A binder for this site on human Neuralized-like protein 4 (NEURL4) faces a mixed chemical problem: hydrophobic side chains lie exposed on the target's strands, among polar groups that give up favorable contacts with water when covered. Every structure, contact and outcome described here comes from computational prediction rather than measurement.

The target sequence is: TLEFLENHGKNILLSNGNRTATRVASYNQGIVVINQPLVPQLLVQVRIDFLNRQWTSSLVLGVITCAPERLNFPASACALKRAAWLLRGRGVFHNGLKICEKFGPNLDTCPEGTILGLRLDSSGGLHLHVNGVDQGVAVPDVPQPCHALVDLYGQCEQVTIVNP

The starting design, a 93-residue minibinder, is: SDALRLFFEARRIIEEGGDPEEALKKAKEAFELFIKEGNLEFAAFTAVLIVELLKKLGKDPEEIKKWIEIAIELAEKAGNKLLVRIARKLEKE

A model of the two together, with the target as the first chain:
Amino acid sequence: TLEFLENHGKNILLSNGNRTATRVASYNQGIVVINQPLVPQLLVQVRIDFLNRQWTSSLVLGVITCAPERLNFPASACALKRAAWLLRGRGVFHNGLKICEKFGPNLDTCPEGTILGLRLDSSGGLHLHVNGVDQGVAVPDVPQPCHALVDLYGQCEQVTIVNP
Amino acid sequence: SDALRLFFEARRIIEEGGDPEEALKKAKEAFELFIKEGNLEFAAFTAVLIVELLKKLGKDPEEIKKWIEIAIELAEKAGNKLLVRIARKLEKE
């Protein structure tokens, strides 16, 4: 069963059988990780449940390739300097470096109710899904094993794991 | 939900330097709704917020102690180890 891992950012409260993550303070310290690694048959989906639109930046979505159970998370996902591929705004980042200026929709403008998905294809390509629609390959060859990561940053106050 | 909306409203009042009495009112309303919904994790966390507000407002130490006990009891009932740790820290302060 897909759940958020109990090792998470300090401002996160897990609920709903660890399927819902809420950032309950501040604007950061909101990193959560899915408890199972991505495999080609697995589509990990989260729904944006609550936004605070007073912020300009929103959630970050992506993968980490190191073991997440005992990792010390930084205040934000963009500060990860190792083993991370991240989608932020319209950009793609690897270990803090922007590697693609524009990919898919702008995550900073996704409204409440948006369902965001991550999966690997058979070649190790990382795909983003938005409301069930495949946006294509964001990262062409992600090392495995990797785990899906969500950073409830800025606007994003709550997400819930949903079944495809 | 209405409970979560009230909780976040209370939080924003505090973070923006607003009236802590208004924040406390909203937090108590959120607490009651979380209890009604059976959302023990958020009821416990909201009780923690209520304690912080009561301390900030200089309210009766017996009322503060009561809310600390409520927060601990709900956190333990929810089985949420992090919330238990947060709530028990309130006893030290």

On the binder's helix 1, Leu4, Phe7 and Phe8 cover a patch that includes target Thr22, Val24 and Phe50, while Arg11, Arg12 and Glu15 make polar contacts. On helix 3, Glu41 meets target Ser15, and Phe42 and Phe45 lie against target Leu13 and Val24. Each design is compared with its parent, the best design so far. Residues belong to the binder unless marked as the target's.

Design 1 combines Arg5Lys, Arg12Lys and Leu49Val. Of the original residues, only Arg12 has a steady target contact, a salt bridge with target Glu157. The combination is predicted to weaken binding, and the binder cannot be placed reliably. Lysine keeps the charge but may lack the reach that the bridge needs, although no single substitution can be blamed.

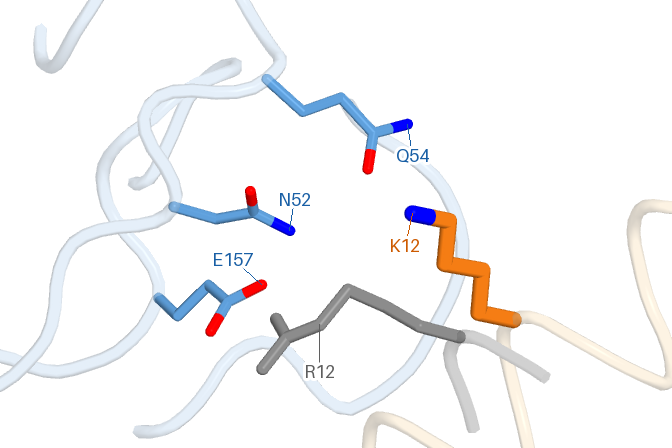
Arg12Lys beside target Asn52, Gln54 and Glu157, with the old side chain gray, the new one orange and target residues blue. In every panel, a dashed line is a polar contact in that particular model; the text follows the consensus of the predictions, so the two can differ.

Design 2 pairs Arg11Gln with Leu49Val. Arg11 hydrogen-bonds to the backbone of target Val24, whereas Leu49, on helix 3, has no regular partner on the target. The result is computed to be unfavorable, again without a trustworthy binding arrangement. The shorter glutamine may fail to reach that backbone.

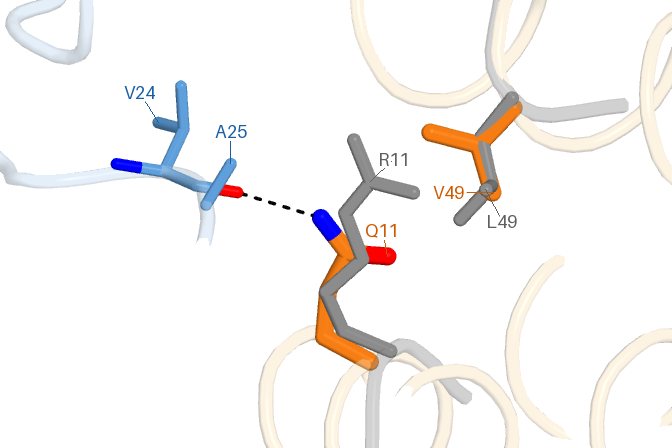
Arg11Gln and Leu49Val, shown with target Val24 and Ala25.

Design 3 introduces Leu4Phe and Ile86Leu. Leu4 rests against target Phe50, while Ile86, on helix 5, makes no lasting target contact. The pair is predicted to strengthen binding greatly, and this design becomes the parent. Phe4 still meets target Phe50, and Leu86 stays out of the interface. Arg11 gains packing against target Val24 and a hydrogen bond to the backbone of target Arg23, despite nearing its positive charge. Phe7 loses target Val24, and Glu15 loses its hydrogen bond to the backbone of target Ser26. Broader packing between aromatic rings plausibly explains the gain, though Leu86 may contribute indirectly.

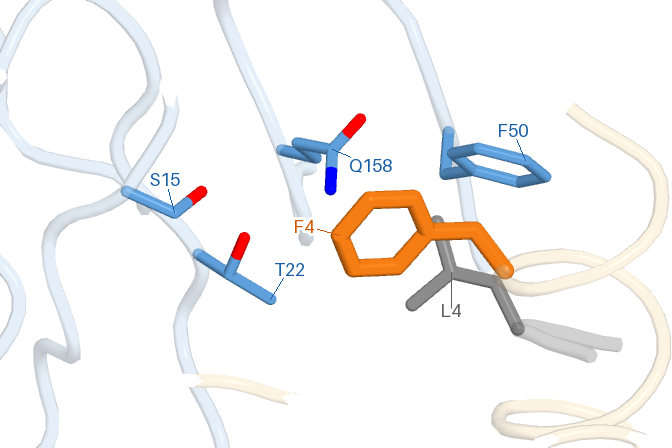
Leu4Phe among target Ser15, Thr22, Phe50 and Gln158.

Design 4 makes Arg5Trp, Arg12Tyr and Leu83Phe. In the parent, Arg5 grazes target Phe50, Arg12 lies against target Asn52 while pairing with target Glu157, and Leu83 contacts target Leu13. The set is predicted to be very harmful, leaving no dependable placement. Tyrosine cannot form the salt bridge, and the added rings may also crowd the interface.

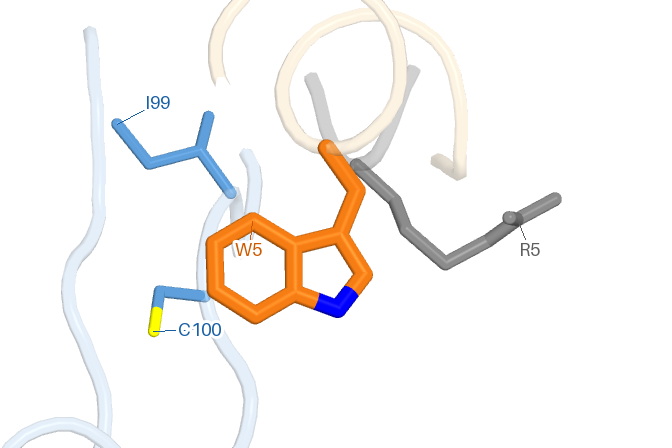
Arg5Trp with target Ile99 and Cys100, the old binder superimposed on the new pose.

Design 5 carries Phe4Leu, Leu49Tyr and Leu86Ile. Among these positions, only Phe4 consistently touches the target, at its Phe50. The outcome is computed to be strongly unfavorable, and the binding geometry is uncertain. Undoing both substitutions of design 3 probably forfeits their benefit, and the bulky Tyr49 may add a cost of its own.

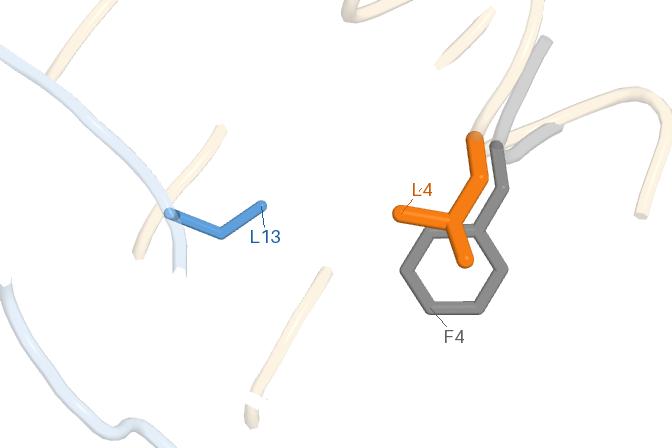
Phe4Leu with target Leu13, the old binder overlaid on the new pose.

Design 6 brings together Arg5Tyr, Leu49Val, Leu82Trp and Arg85Glu. Arg5 only brushes target Phe50, and the others have no persistent target contact. Binding is predicted to strengthen greatly, and all four substitutions pass into the new parent. Trp82, on helix 5, now reaches target Leu13, while Tyr5 remains marginal and Val49 and Glu85 gain no partner. The large indole ring may extend the cover over this hydrophobic patch, but its effect is not isolated. The presence of Val49 here also suggests that the arginine substitutions were the trouble in designs 1 and 2.

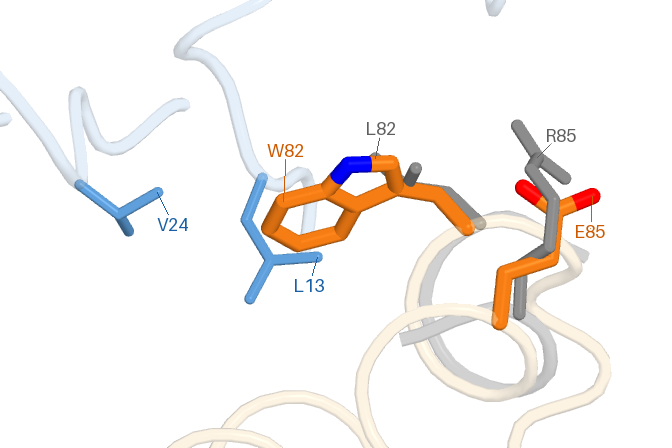
Leu82Trp and Arg85Glu, shown with target Leu13 and Val24.

Design 7 tests Tyr5Arg alone, where tyrosine skims target Phe50. The substitution is predicted to be harmless, with no clear gain, so the parent stays. Arginine makes the same glancing contact, which implies that design 6 owes its advantage to its other substitutions.

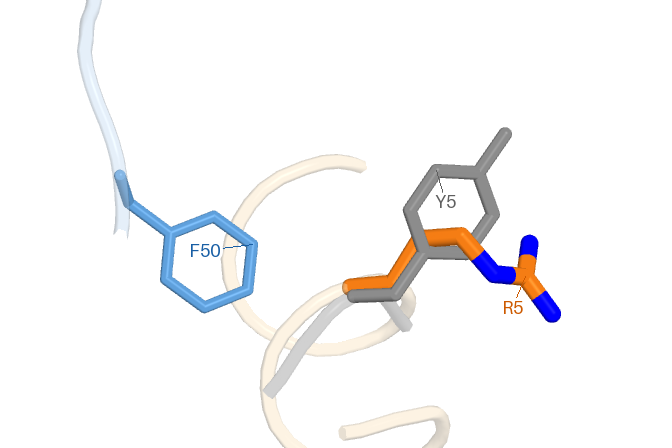
Tyr5Arg beside target Phe50.

Design 8 combines Tyr5Arg with Val48Ile and Val49Met. Tyr5 lies at the edge of target Phe50, and neither helix 3 valine engages the target steadily. The set is computed to be neutral and is not kept. Ile48 and Met49 also stay outside the interface, which may be why they are tolerated. Glu15 moves near the like-charged target Glu157 without an evident net cost.

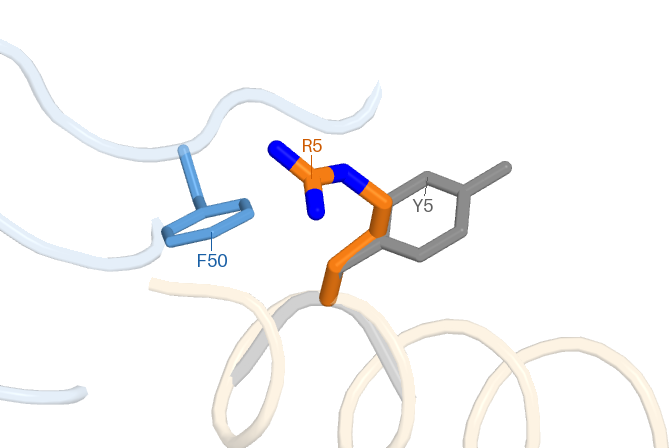
The Tyr5Arg substitution of design 8, with target Phe50.

Design 9 contains Tyr5Arg, Glu16Arg and Leu83Ile. Tyr5 grazes target Phe50, Glu16 has no steady target partner, and Leu83 sits against target Leu13. This design is predicted to weaken binding. Ile83 still touches target Leu13 and Arg16 gains no contact, but Glu41 loses target Ser15 and Glu15 again approaches target Glu157. Since Tyr5Arg alone is neutral, suspicion falls on isoleucine's different branching or the charge reversal at position 16.

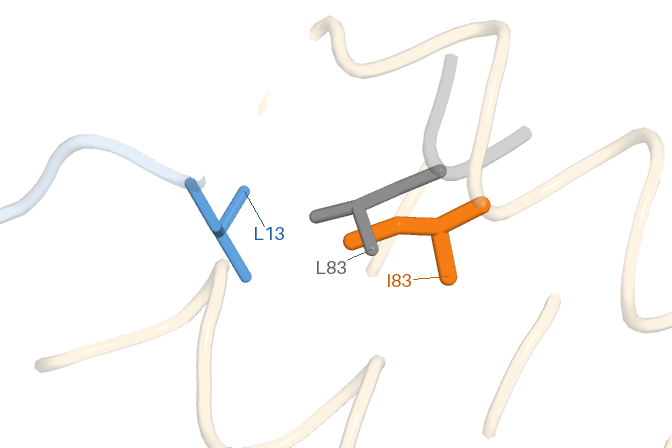
Leu83Ile beside target Leu13.

Design 10 makes Lys81Arg, at a helix 5 position with no sustained target contact. Predicted binding is essentially unchanged, and the parent stands. Arginine keeps the charge and likewise finds no partner, probably leaving the interface undisturbed.

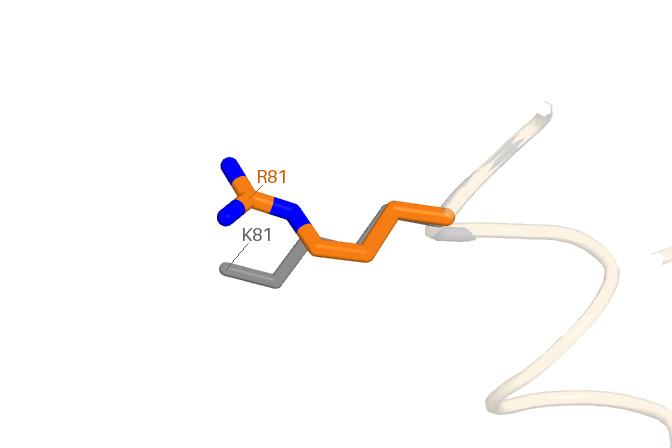
Lys81Arg, with no target residue near enough to draw.

Design 11 pairs Glu15Asn with Phe45Val. Glu15 lightly touches target Asn52, while Phe45 spans target Leu13 and Val24. The pair is computed to be highly unfavorable. Val45 retains only target Val24, and Asn15 lies against target Asn52 and hydrogen-bonds to the backbone of target Leu51. The binder shifts: Phe4 trades target Phe50 for target Ser15, and Arg11 loses its bond to the backbone of target Arg23. Valine may be too small to anchor helix 3, though Asn15 could also draw the binder out of position.

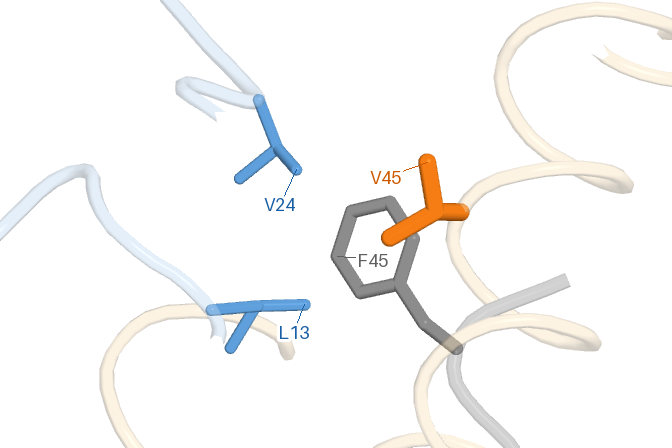
Phe45Val with target Leu13 and Val24.

Design 12 joins Tyr5Arg to Glu85Asp. Tyr5 has only its faint contact with target Phe50, and Glu85 has no stable one. The pair is predicted to be slightly helpful and is carried forward in a new parent. Arg5 remains peripheral and Asp85 gains no target partner, so the contacts do not explain this small improvement.

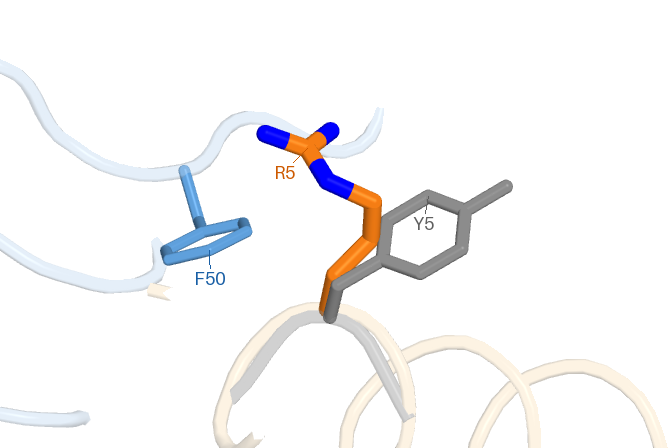
The Tyr5Arg substitution of design 12, next to target Phe50.

Design 13 tests Arg12Met, replacing a residue that rests on target Asn52 and forms a salt bridge with target Glu157. The substitution is predicted to be harmful. Met12 lies against target Gln54 instead, to which Glu16 now hydrogen-bonds. Arg11 loses the salt bridge it makes to target Glu157 in the parent, Phe4 loses target Gln158, and Trp82 moves from target Leu13 to target His8. Arginine's charge pairing seems to help align the wider interface, consistent with the lysine and tyrosine designs.

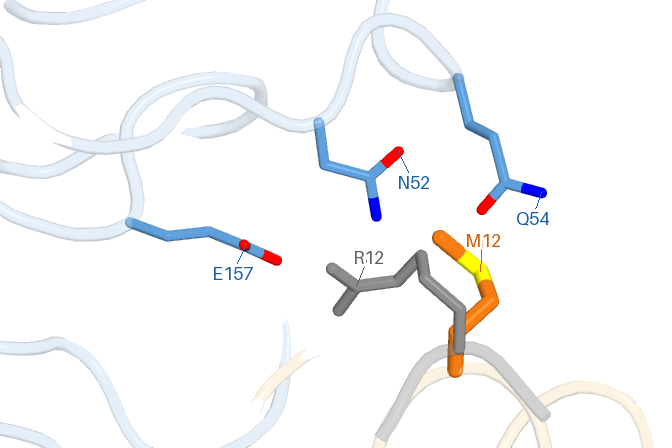
Arg12Met among target Asn52, Gln54 and Glu157.

Design 14 makes Phe45Tyr and Asp85Glu. Phe45 covers target Leu13 and Val24, and Asp85 is outside the interface. The result is computed to be about neutral, so the parent is retained. Tyr45 preserves the same contacts. Set beside the valine design, this suggests that the ring's span matters and an added hydroxyl is tolerated.

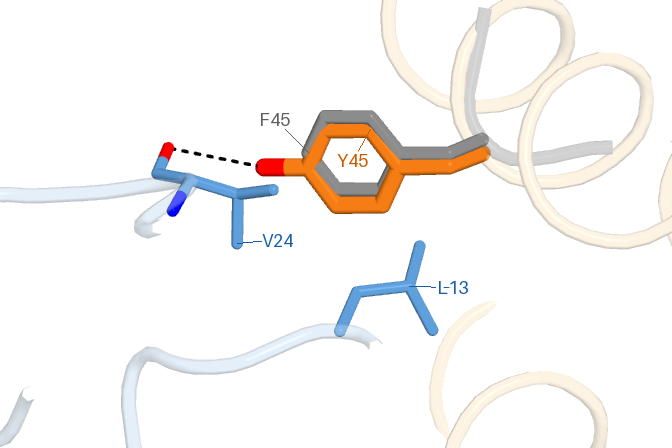
Phe45Tyr with target Leu13 and Val24.

Design 15 tests Arg11Ile. Arg11 hydrogen-bonds to the backbone of target Arg23 near that residue's charge, leans on target Val24 and pairs with target Glu157. The substitution is predicted to weaken binding. Ile11 scarcely reaches target Val24, and Phe4 loses target Gln158. Phe7 regains target Val24, while Arg12 and Glu15 bond to the backbones of target Leu51 and Ser26, respectively. These gains apparently cannot replace a long, charged hydrogen-bond donor, a reading that also fits the glutamine design.

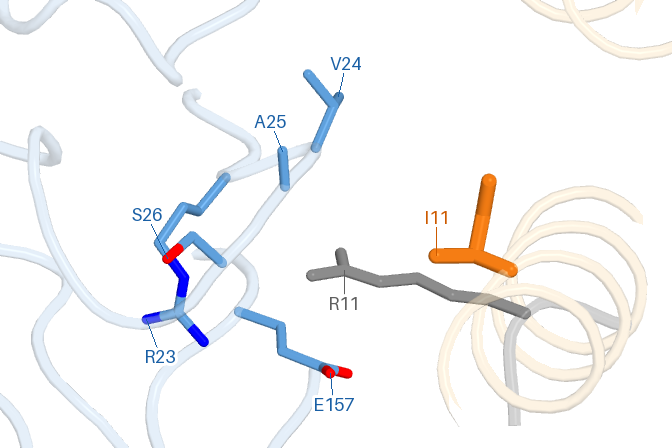
Arg11Ile with target Arg23, Val24, Ala25, Ser26 and Glu157.

The best overall is design 12, which has a confidently modelled interface and is computed to be far more favorable than the start. It carries Leu4Phe, Leu49Val, Leu82Trp, Arg85Asp and Ile86Leu.

Its sequence is: SDAFRLFFEARRIIEEGGDPEEALKKAKEAFELFIKEGNLEFAAFTAVVIVELLKKLGKDPEEIKKWIEIAIELAEKAGNKWLVDLARKLEKE

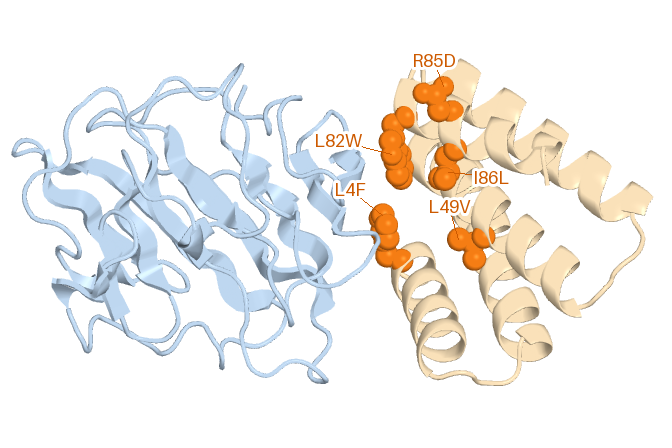
The final complex, with the target pale blue, the binder pale orange and side chains that differ from the start as orange spheres.

The predictions favor a binder that covers the target's hydrophobic patches with large side chains. Phe4 and Phe8 lie against target Phe50, Phe42 and either phenylalanine or tyrosine at 45 span target Leu13 and Val24, and Trp82 and Leu83 add to the cover over target Leu13. Phe8 and Phe42 were never varied, and support for the others comes from combined substitutions. The most direct evidence is for arginine at 11 and 12, both pairing with target Glu157. Positions 5, 48, 49 and 81 accept some variation. The predictions argue against replacing either interface arginine, and more tentatively against shrinking the rings at 4 and 45 or reshaping Leu83.